The target was a bacterial RNA-binding protein, or one domain of it: MTTTFAVRGDYIQLDQLLKAANLVSSGGEAHAAVEAGLVKVDGRPESRKRAKLRVGQKVHFNGEDVLLVAEG

The starting binder was an antibody Fv: VH: EVQLVQSGAEVKKPGSSVKVSCKASGGTYRVYTDSWVRQAPGQGLEWMGGIIPMFGRINYAQKFQGRVTITADESTSTAYMELSSLRSEDTAVYYCARAEYDGDTVSISWGQGTLVTVSS VL: NFMLTQPHSVSESPGKTVTISCTRSSGSIGSDYIYWYQQRPGSAPTTVIYRNDNRQSGVPDRFSGSIDSSSNSASLTISGLKTEDEADYYCQSMDISNSVWVFGGGTKLTVL

Computed backbone of the complex, before any changes:
Amino acid sequence: MTTTFAVRGDYIQLDQLLKAANLVSSGGEAHAAVEAGLVKVDGRPESRKRAKLRVGQKVHFNGEDVLLVAEG
Amino acid sequence: EVQLVQSGAEVKKPGSSVKVSCKASGGTYRVYTDSWVRQAPGQGLEWMGGIIPMFGRINYAQKFQGRVTITADESTSTAYMELSSLRSEDTAVYYCARAEYDGDTVSISWGQGTLVTVSS
Amino acid sequence: NFMLTQPHSVSESPGKTVTISCTRSSGSIGSDYIYWYQQRPGSAPTTVIYRNDNRQSGVPDRFSGSIDSSSNSASLTISGLKTEDEADYYCQSMDISNSVWVFGGGTKLTVL
Repeated sequence: MTTTFAVRGDYIQLDQLLKAANLVSSGGEAHAAVEAGLVKVDGRPESRKRAKLRVGQKVHFNGEDVLLVAEG
Repeated sequence: EVQLVQSGAEVKKPGSSVKVSCKASGGTYRVYTDSWVRQAPGQGLEWMGGIIPMFGRINYAQKFQGRVTITADESTSTAYMELSSLRSEDTAVYYCARAEYDGDTVSISWGQGTLVTVSS
Repeated sequence: NFMLTQPHSVSESPGKTVTISCTRSSGSIGSDYIYWYQQRPGSAPTTVIYRNDNRQSGVPDRFSGSIDSSSNSASLTISGLKTEDEADYYCQSMDISNSVWVFGGGTKLTVL
């Protein structure tokens, strides 16, 4: 399942995105998912829970994809 | 560092089931995964399945789908792997492995192994 | 699913350097983390390298891991070989997309 998420400003941190896109229920859950290697960014595993994500990037977690788009 | 102690060796008849336990001690990380890996005599390592308790996720290798059940009892810090409908080719050493996560650091510990012999 | 291919055996003299390859059959080597395990005869595996190039605690710094996108492979390099390094070595990938682990076939290292 693929959804879009509009980035306000220059970037959103990965942990903030996971929460804001409702992929996890809490910040603790976001950190655990990233630490356990369950999250990919642009087809590669991402272990930095506060990685900066920008328009055009794609996040994968738990069978769901989120494409970052411009606010508009 | 977590220490994993597995149940003892077993001799089983074809068509029966075996349940191997893996008790963890000394682990301090809340985010971890448990995997089960077997090794037939003279052969390589073969992943059977794994569990991520925090997310309630259990995954099985396609080869074992329908014959393997992986569970965990967090109150006793013990993981279990049950393999049913045993055949002679299931004779192997069965290992549990736990990956513990803390930021970018991963620590992967292995149990001592459990020999399961399936003979007629 | 993809496969990980390792040479069946490698050998080298004490004090020298050996490299064990692990080639991924489909998809990019960079798509999933690579792990390396050592297994001495009669013993359980122990972890050497996690997440491509990080040594697990207690592993000597003469062990190193790397990945190479041009050959679509990972490598375990052991410098200053010691007789105690004689073991089987397995690479493994955690394939997140299919929720499975994939092991290489293993490489027997002989230290002559």

The site comprised a helical stretch of the target (G28 to A36) and loop residues from G37 to K49, setting a nonpolar patch (A32, A33, A36, L38) among charged side chains. Binder residues are marked VH or VL and numbered sequentially along each chain; unmarked residues are the target's. All structures and binding outcomes here were computed, not measured.

## Round 1: VL 101

The change was W to Y at VL position 101, where tryptophan had no stable target contact. With it, binding was predicted to be better, and the variant became the parent sequence. Tyrosine made no stable contact either, but VL R51 replaced VH D104 in hydrogen bonding to S47, suggesting an indirect effect.

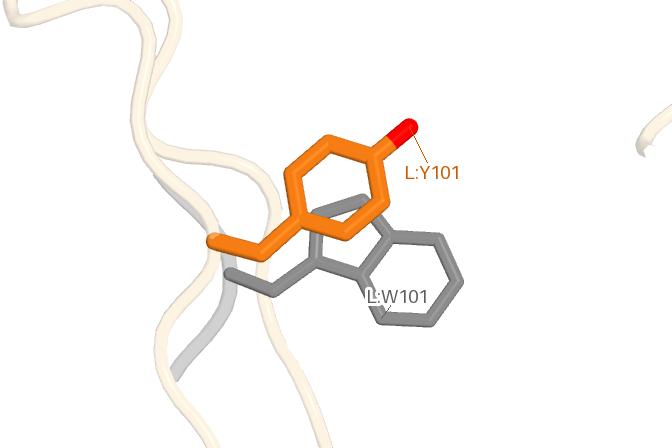
W to Y at VL 101, old side chain gray and new orange; target residues, blue in close-ups, were too distant to draw. In every panel, a dashed line is a polar contact in that particular model; only those that persist from model to model count as bonds in the text.

## Round 2: VL 51

R to G at VL position 51 replaced an arginine hydrogen bonded to S47 and the E35 backbone. This rendered the modelled binder far less sticky. Glycine made no lasting contact, and VL Y33 also lost its S47 bond, so arginine's reach probably mattered.

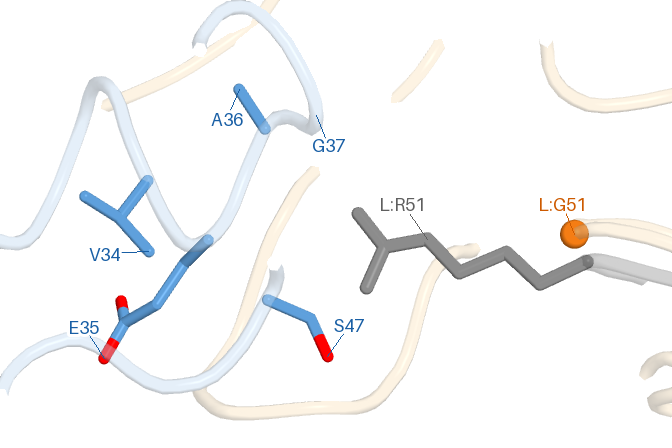
R to G at VL 51, with E35 and S47.

## Round 3: VL 31

Next came S to R at VL position 31, whose backbone hydrogen bonded to K40. It hurt predicted binding badly. The backbone bond survived, while VL R51 lost its S47 bond. Placing a positive charge near K40 may have been unfavorable.

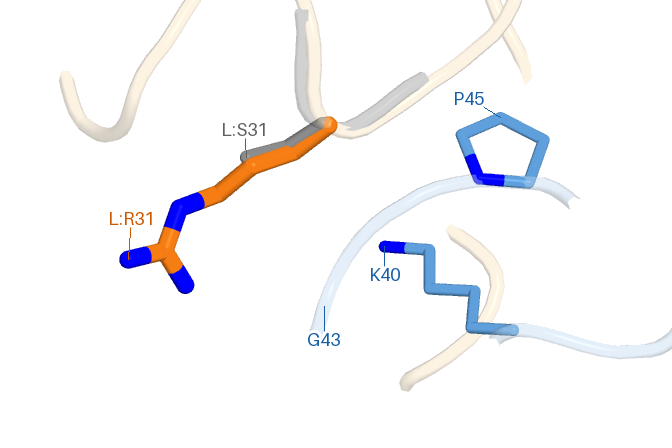
S to R at VL 31, with K40, G43 and P45.

## Round 4: VL 32 and 94

D to S at VL position 32 accompanied M to L at VL position 94. Aspartate had formed a salt bridge with K40, and methionine had rested against G37. The variant greatly underperformed the parent sequence in predicted binding. Serine only grazed P45, leucine brushed G37 and L38, and the backbone bonds from VH G103 to E35 and VL S31 to K40 disappeared. The lost salt bridge was a plausible cause, though neither change was tested alone.

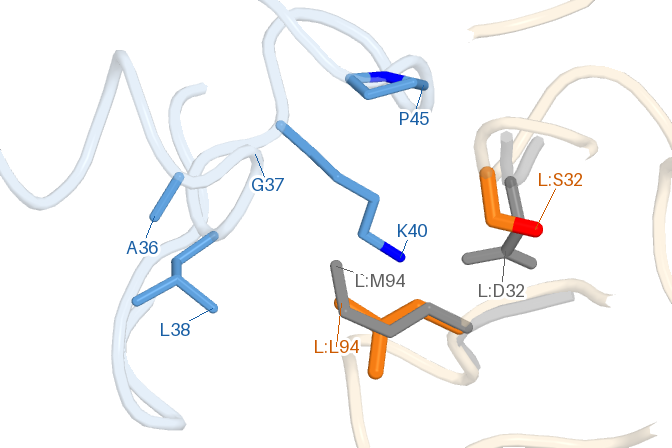
D to S at VL 32 and M to L at VL 94, with G37, L38, K40 and P45.

## Round 5: VL 33 and 51

The changes were Y to I at VL position 33 and R to Y at VL position 51. Both old residues had hydrogen bonded to S47; tyrosine also lay against P45, and arginine bonded to the E35 backbone. With both made, binding was expected to be far poorer. The binder shifted, isoleucine meeting E35 and the new tyrosine K49, while VH lost some contacts with A32 and L38. The original pair probably helped hold it in register.

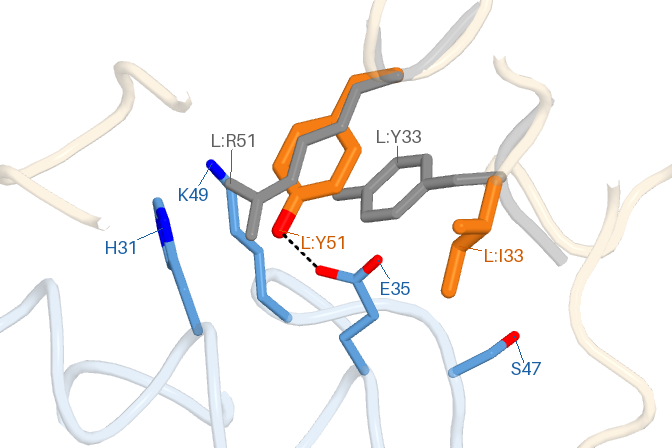
Y to I at VL 33 and R to Y at VL 51, with E35, S47 and K49, the old binder overlaid on the new pose.

## Round 6: VH 101

Y to F at VH position 101 altered a ring lying against E35 and A36. This left the modelled binder about as sticky as before, and the parent sequence stayed. Phenylalanine kept both contacts, so the hydroxyl appeared dispensable.

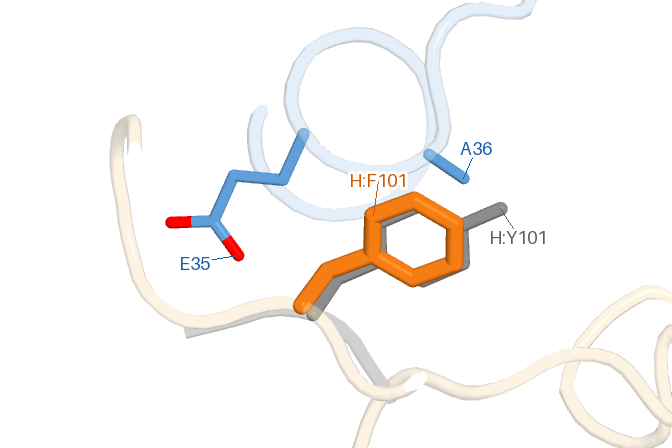
Y to F at VH 101, with E35 and A36.

## Round 7: VH 101

Y to L at VH position 101 replaced the same ring beside E35 and A36. It hurt predicted binding. Leucine still reached both residues, but a flat aromatic face likely covered them better than a branched chain.

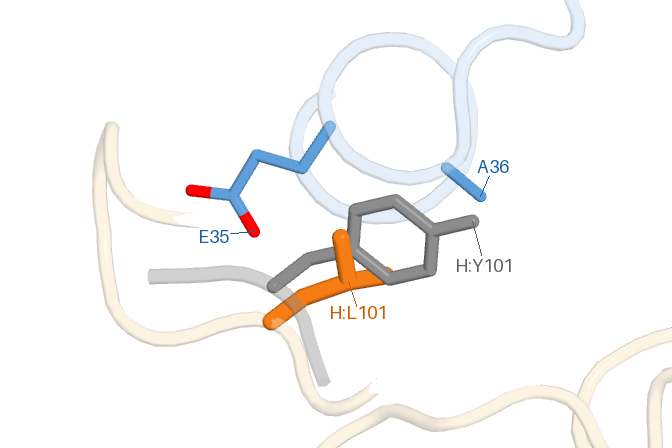
Y to L at VH 101, with E35 and A36.

## Round 8: VH 103 and VL 94

G to H at VH position 103 came with M to N at VL position 94. Glycine's backbone had bonded to E35, and methionine had touched G37. The variant outperformed the parent sequence in predicted binding and replaced it. Histidine kept the backbone bond and added a hydrogen bond to K49; asparagine had no stable contact, and VL Y33 and VL R51 lost their S47 bonds. Either change could have supplied the gain.

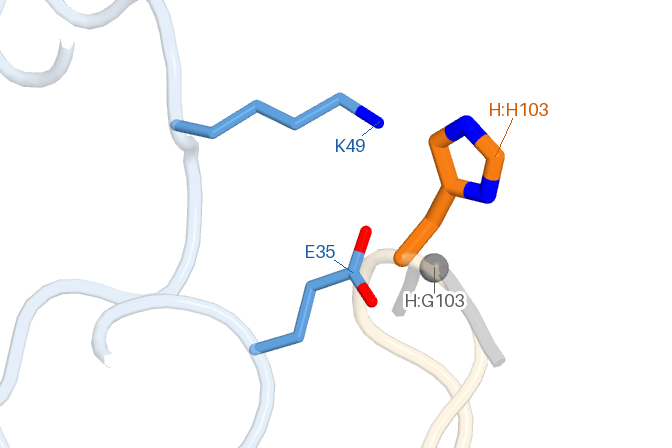
G to H at VH 103, with E35 and K49.

## Round 9: VH 54

The change was M to F at VH position 54, which sat against A32. With it, binding was expected to be better, and it was carried forward. Phenylalanine covered both E29 and A32, and VL Y33 regained its S47 bond. The broad ring probably fitted the helix surface more fully.

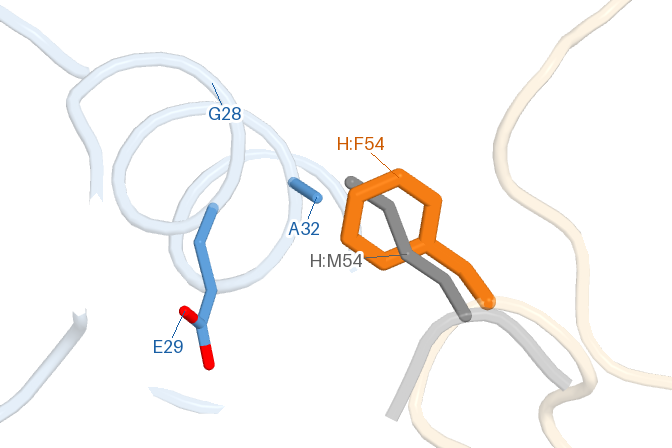
M to F at VH 54, with G28, E29 and A32.

## Round 10: VH 54 and 57

F to M at VH position 54 was paired with R to T at VH position 57. Phenylalanine had covered E29 and A32, while arginine skimmed L38. The pair rendered the modelled binder much less sticky. The pose shifted, methionine kept only E29, threonine skimmed L38, and VL Y33 lost its S47 bond. Undoing round 9 likely explained part of the drop.

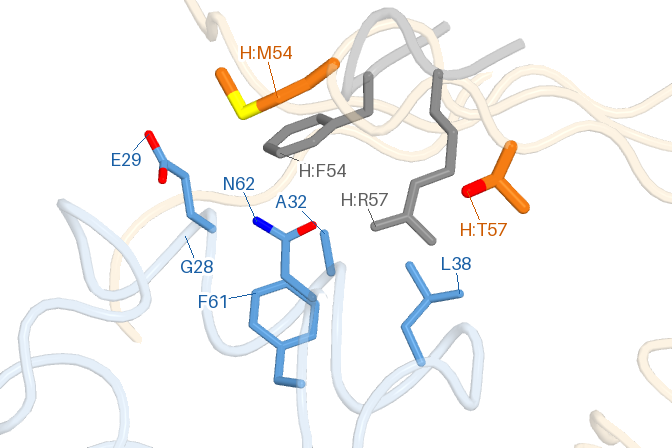
F to M at VH 54 and R to T at VH 57, with E29, A32 and L38.

## Round 11: VH 101

Y to L at VH position 101 returned on the newer parent sequence, where tyrosine still met E35 and A36. It again hurt predicted binding. Leucine kept those contacts, but the bonds from the VH H103 backbone to E35 and VL Y33 to S47 were lost. The ring may have steadied the surrounding interface.

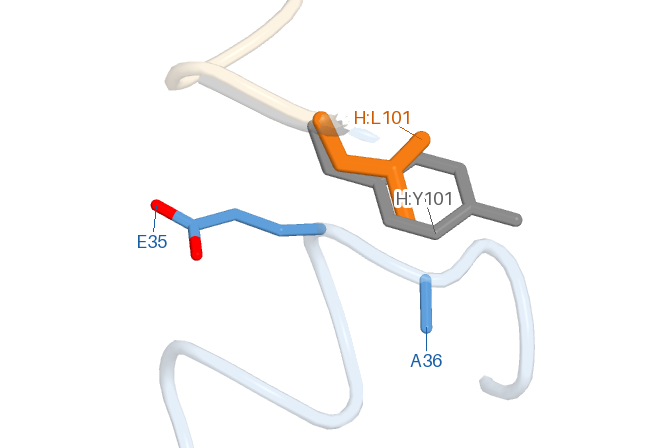
Y to L at VH 101, with E35 and A36.

## Round 12: VL 30 and 32

G to A at VL position 30 accompanied D to A at VL position 32. Glycine had lightly touched G43, R44 and P45, and aspartate had paired with K40. The variant fell far short of the parent sequence in predicted binding. It docked differently, the alanines just grazing R48 and S47, respectively. Losing the salt bridge, glycine's flexibility or both could have been responsible.

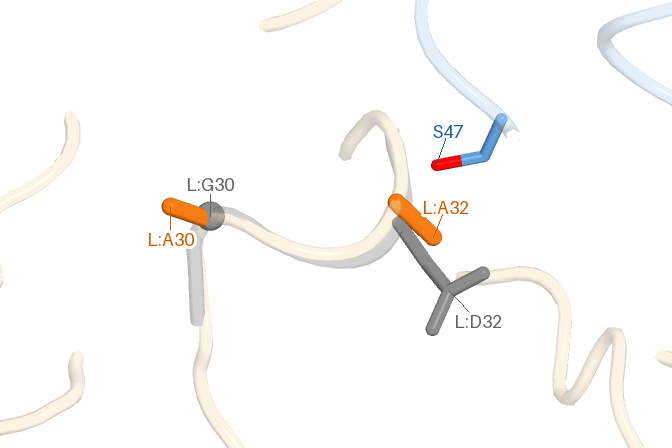
G to A at VL 30 and D to A at VL 32, with S47, the old binder overlaid on the new pose.

## Round 13: VH 52 and 101

The changes were I to H at VH position 52, which lay against L38, and Y to M at VH position 101, against E35 and A36. With both made, binding was predicted to be far poorer. Histidine scarcely reached L38, while methionine kept both contacts; VH F55 left E29, and VH V31 gained A36. Poorer nonpolar packing and the missing tyrosine ring may both have contributed.

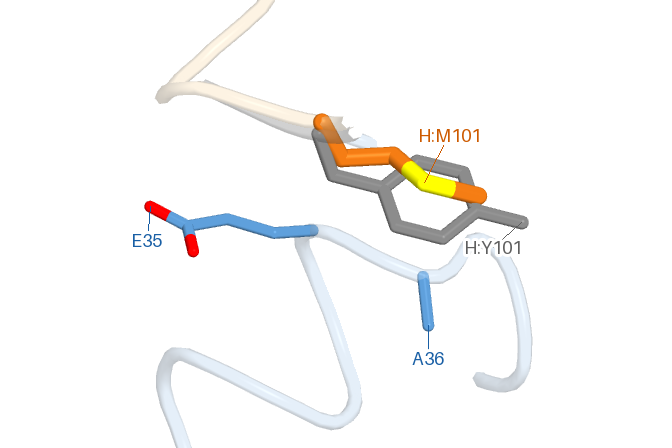
Y to M at VH 101, with E35 and A36.

## Round 14: VL 33

Y to R at VL position 33 replaced the residue lying on P45 and bonding to S47. This rendered the modelled binder far less sticky. The variant could not be placed reliably, so its contacts offered no explanation, although aromatic rings generally pack well against proline.

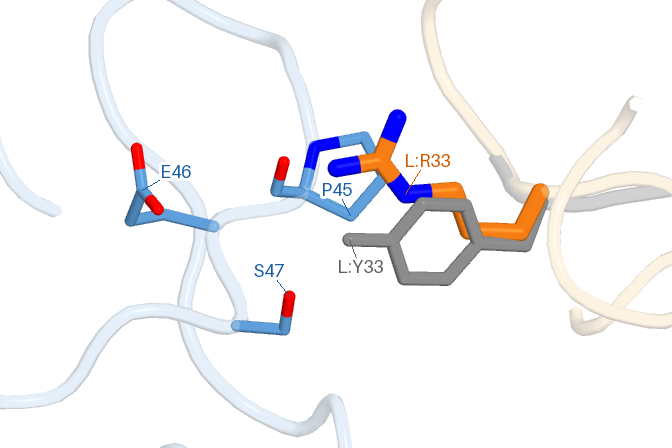
Y to R at VL 33, overlaid on the earlier pose, with P45, E46 and S47.

## Round 15: VH 57 and 103

Next came R to K at VH position 57 and H to G at VH position 103. Arginine had skimmed L38, and histidine had bonded to E35 and K49. The pair left predicted binding about the same and was not kept. Lysine made no stable contact, and glycine retained the backbone bond to E35, suggesting the K49 bond was not essential.

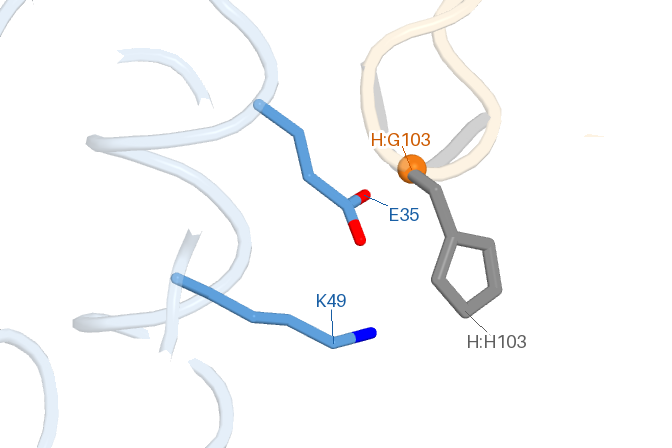
H to G at VH 103, with E35 and K49.

## Round 16: VH 55

F to Y at VH position 55 altered a ring nestled among E29, A32, A33 and L38. The variant underperformed the parent sequence in predicted binding. Tyrosine hydrogen bonded to the E29 and A33 backbones but lost the A32 contact. Those bonds perhaps did not repay the cost of burying a hydroxyl.

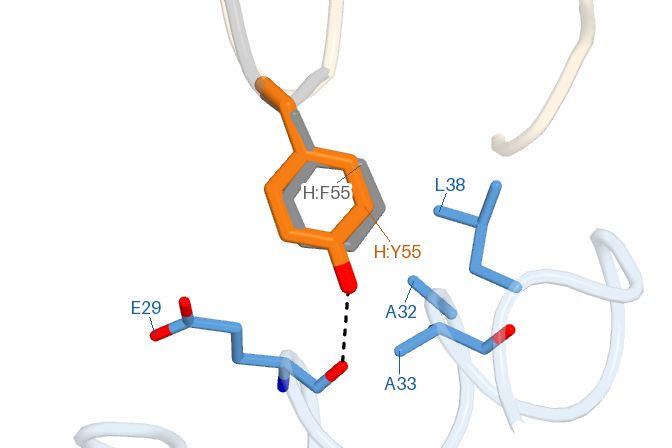
F to Y at VH 55, with E29, A32, A33 and L38.

## Design and target preferences

The best design, from round 9, was predicted to bind far better than the start and carried VH F54, VH H103, VL N94 and VL Y101: VH: EVQLVQSGAEVKKPGSSVKVSCKASGGTYRVYTDSWVRQAPGQGLEWMGGIIPFFGRINYAQKFQGRVTITADESTSTAYMELSSLRSEDTAVYYCARAEYDHDTVSISWGQGTLVTVSS VL: NFMLTQPHSVSESPGKTVTISCTRSSGSIGSDYIYWYQQRPGSAPTTVIYRNDNRQSGVPDRFSGSIDSSSNSASLTISGLKTEDEADYYCQSNDISNSVYVFGGGTKLTVL

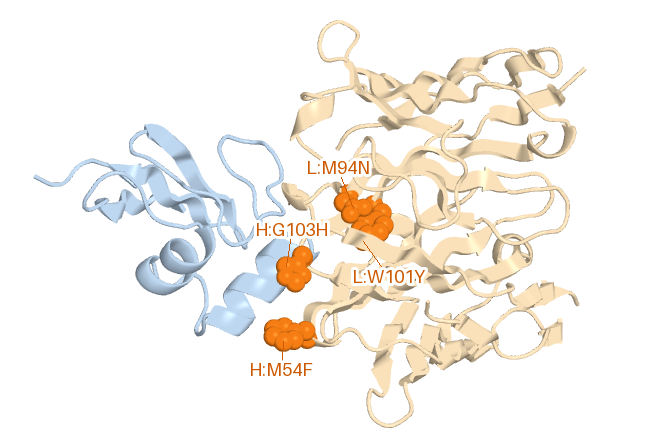
The final complex, target pale blue and binder pale orange, with side chains differing from the start as orange spheres.

The predictions favored nonpolar VH side chains over the helix and L38: phenylalanine at VH 54 and VH 55, tyrosine or phenylalanine at VH 101, and probably isoleucine at VH 52. On VL, they favored R51 reaching the E35 backbone, Y33 against P45 and S47, and tyrosine over tryptophan at position 101. An acidic VL 32 facing K40 also appeared preferred, though it was only changed in pairs.

They disfavored arginine at VL 31 or VL 33, glycine at VL 51, leucine at VH 101 and an added hydroxyl at VH 55, even one that made new hydrogen bonds.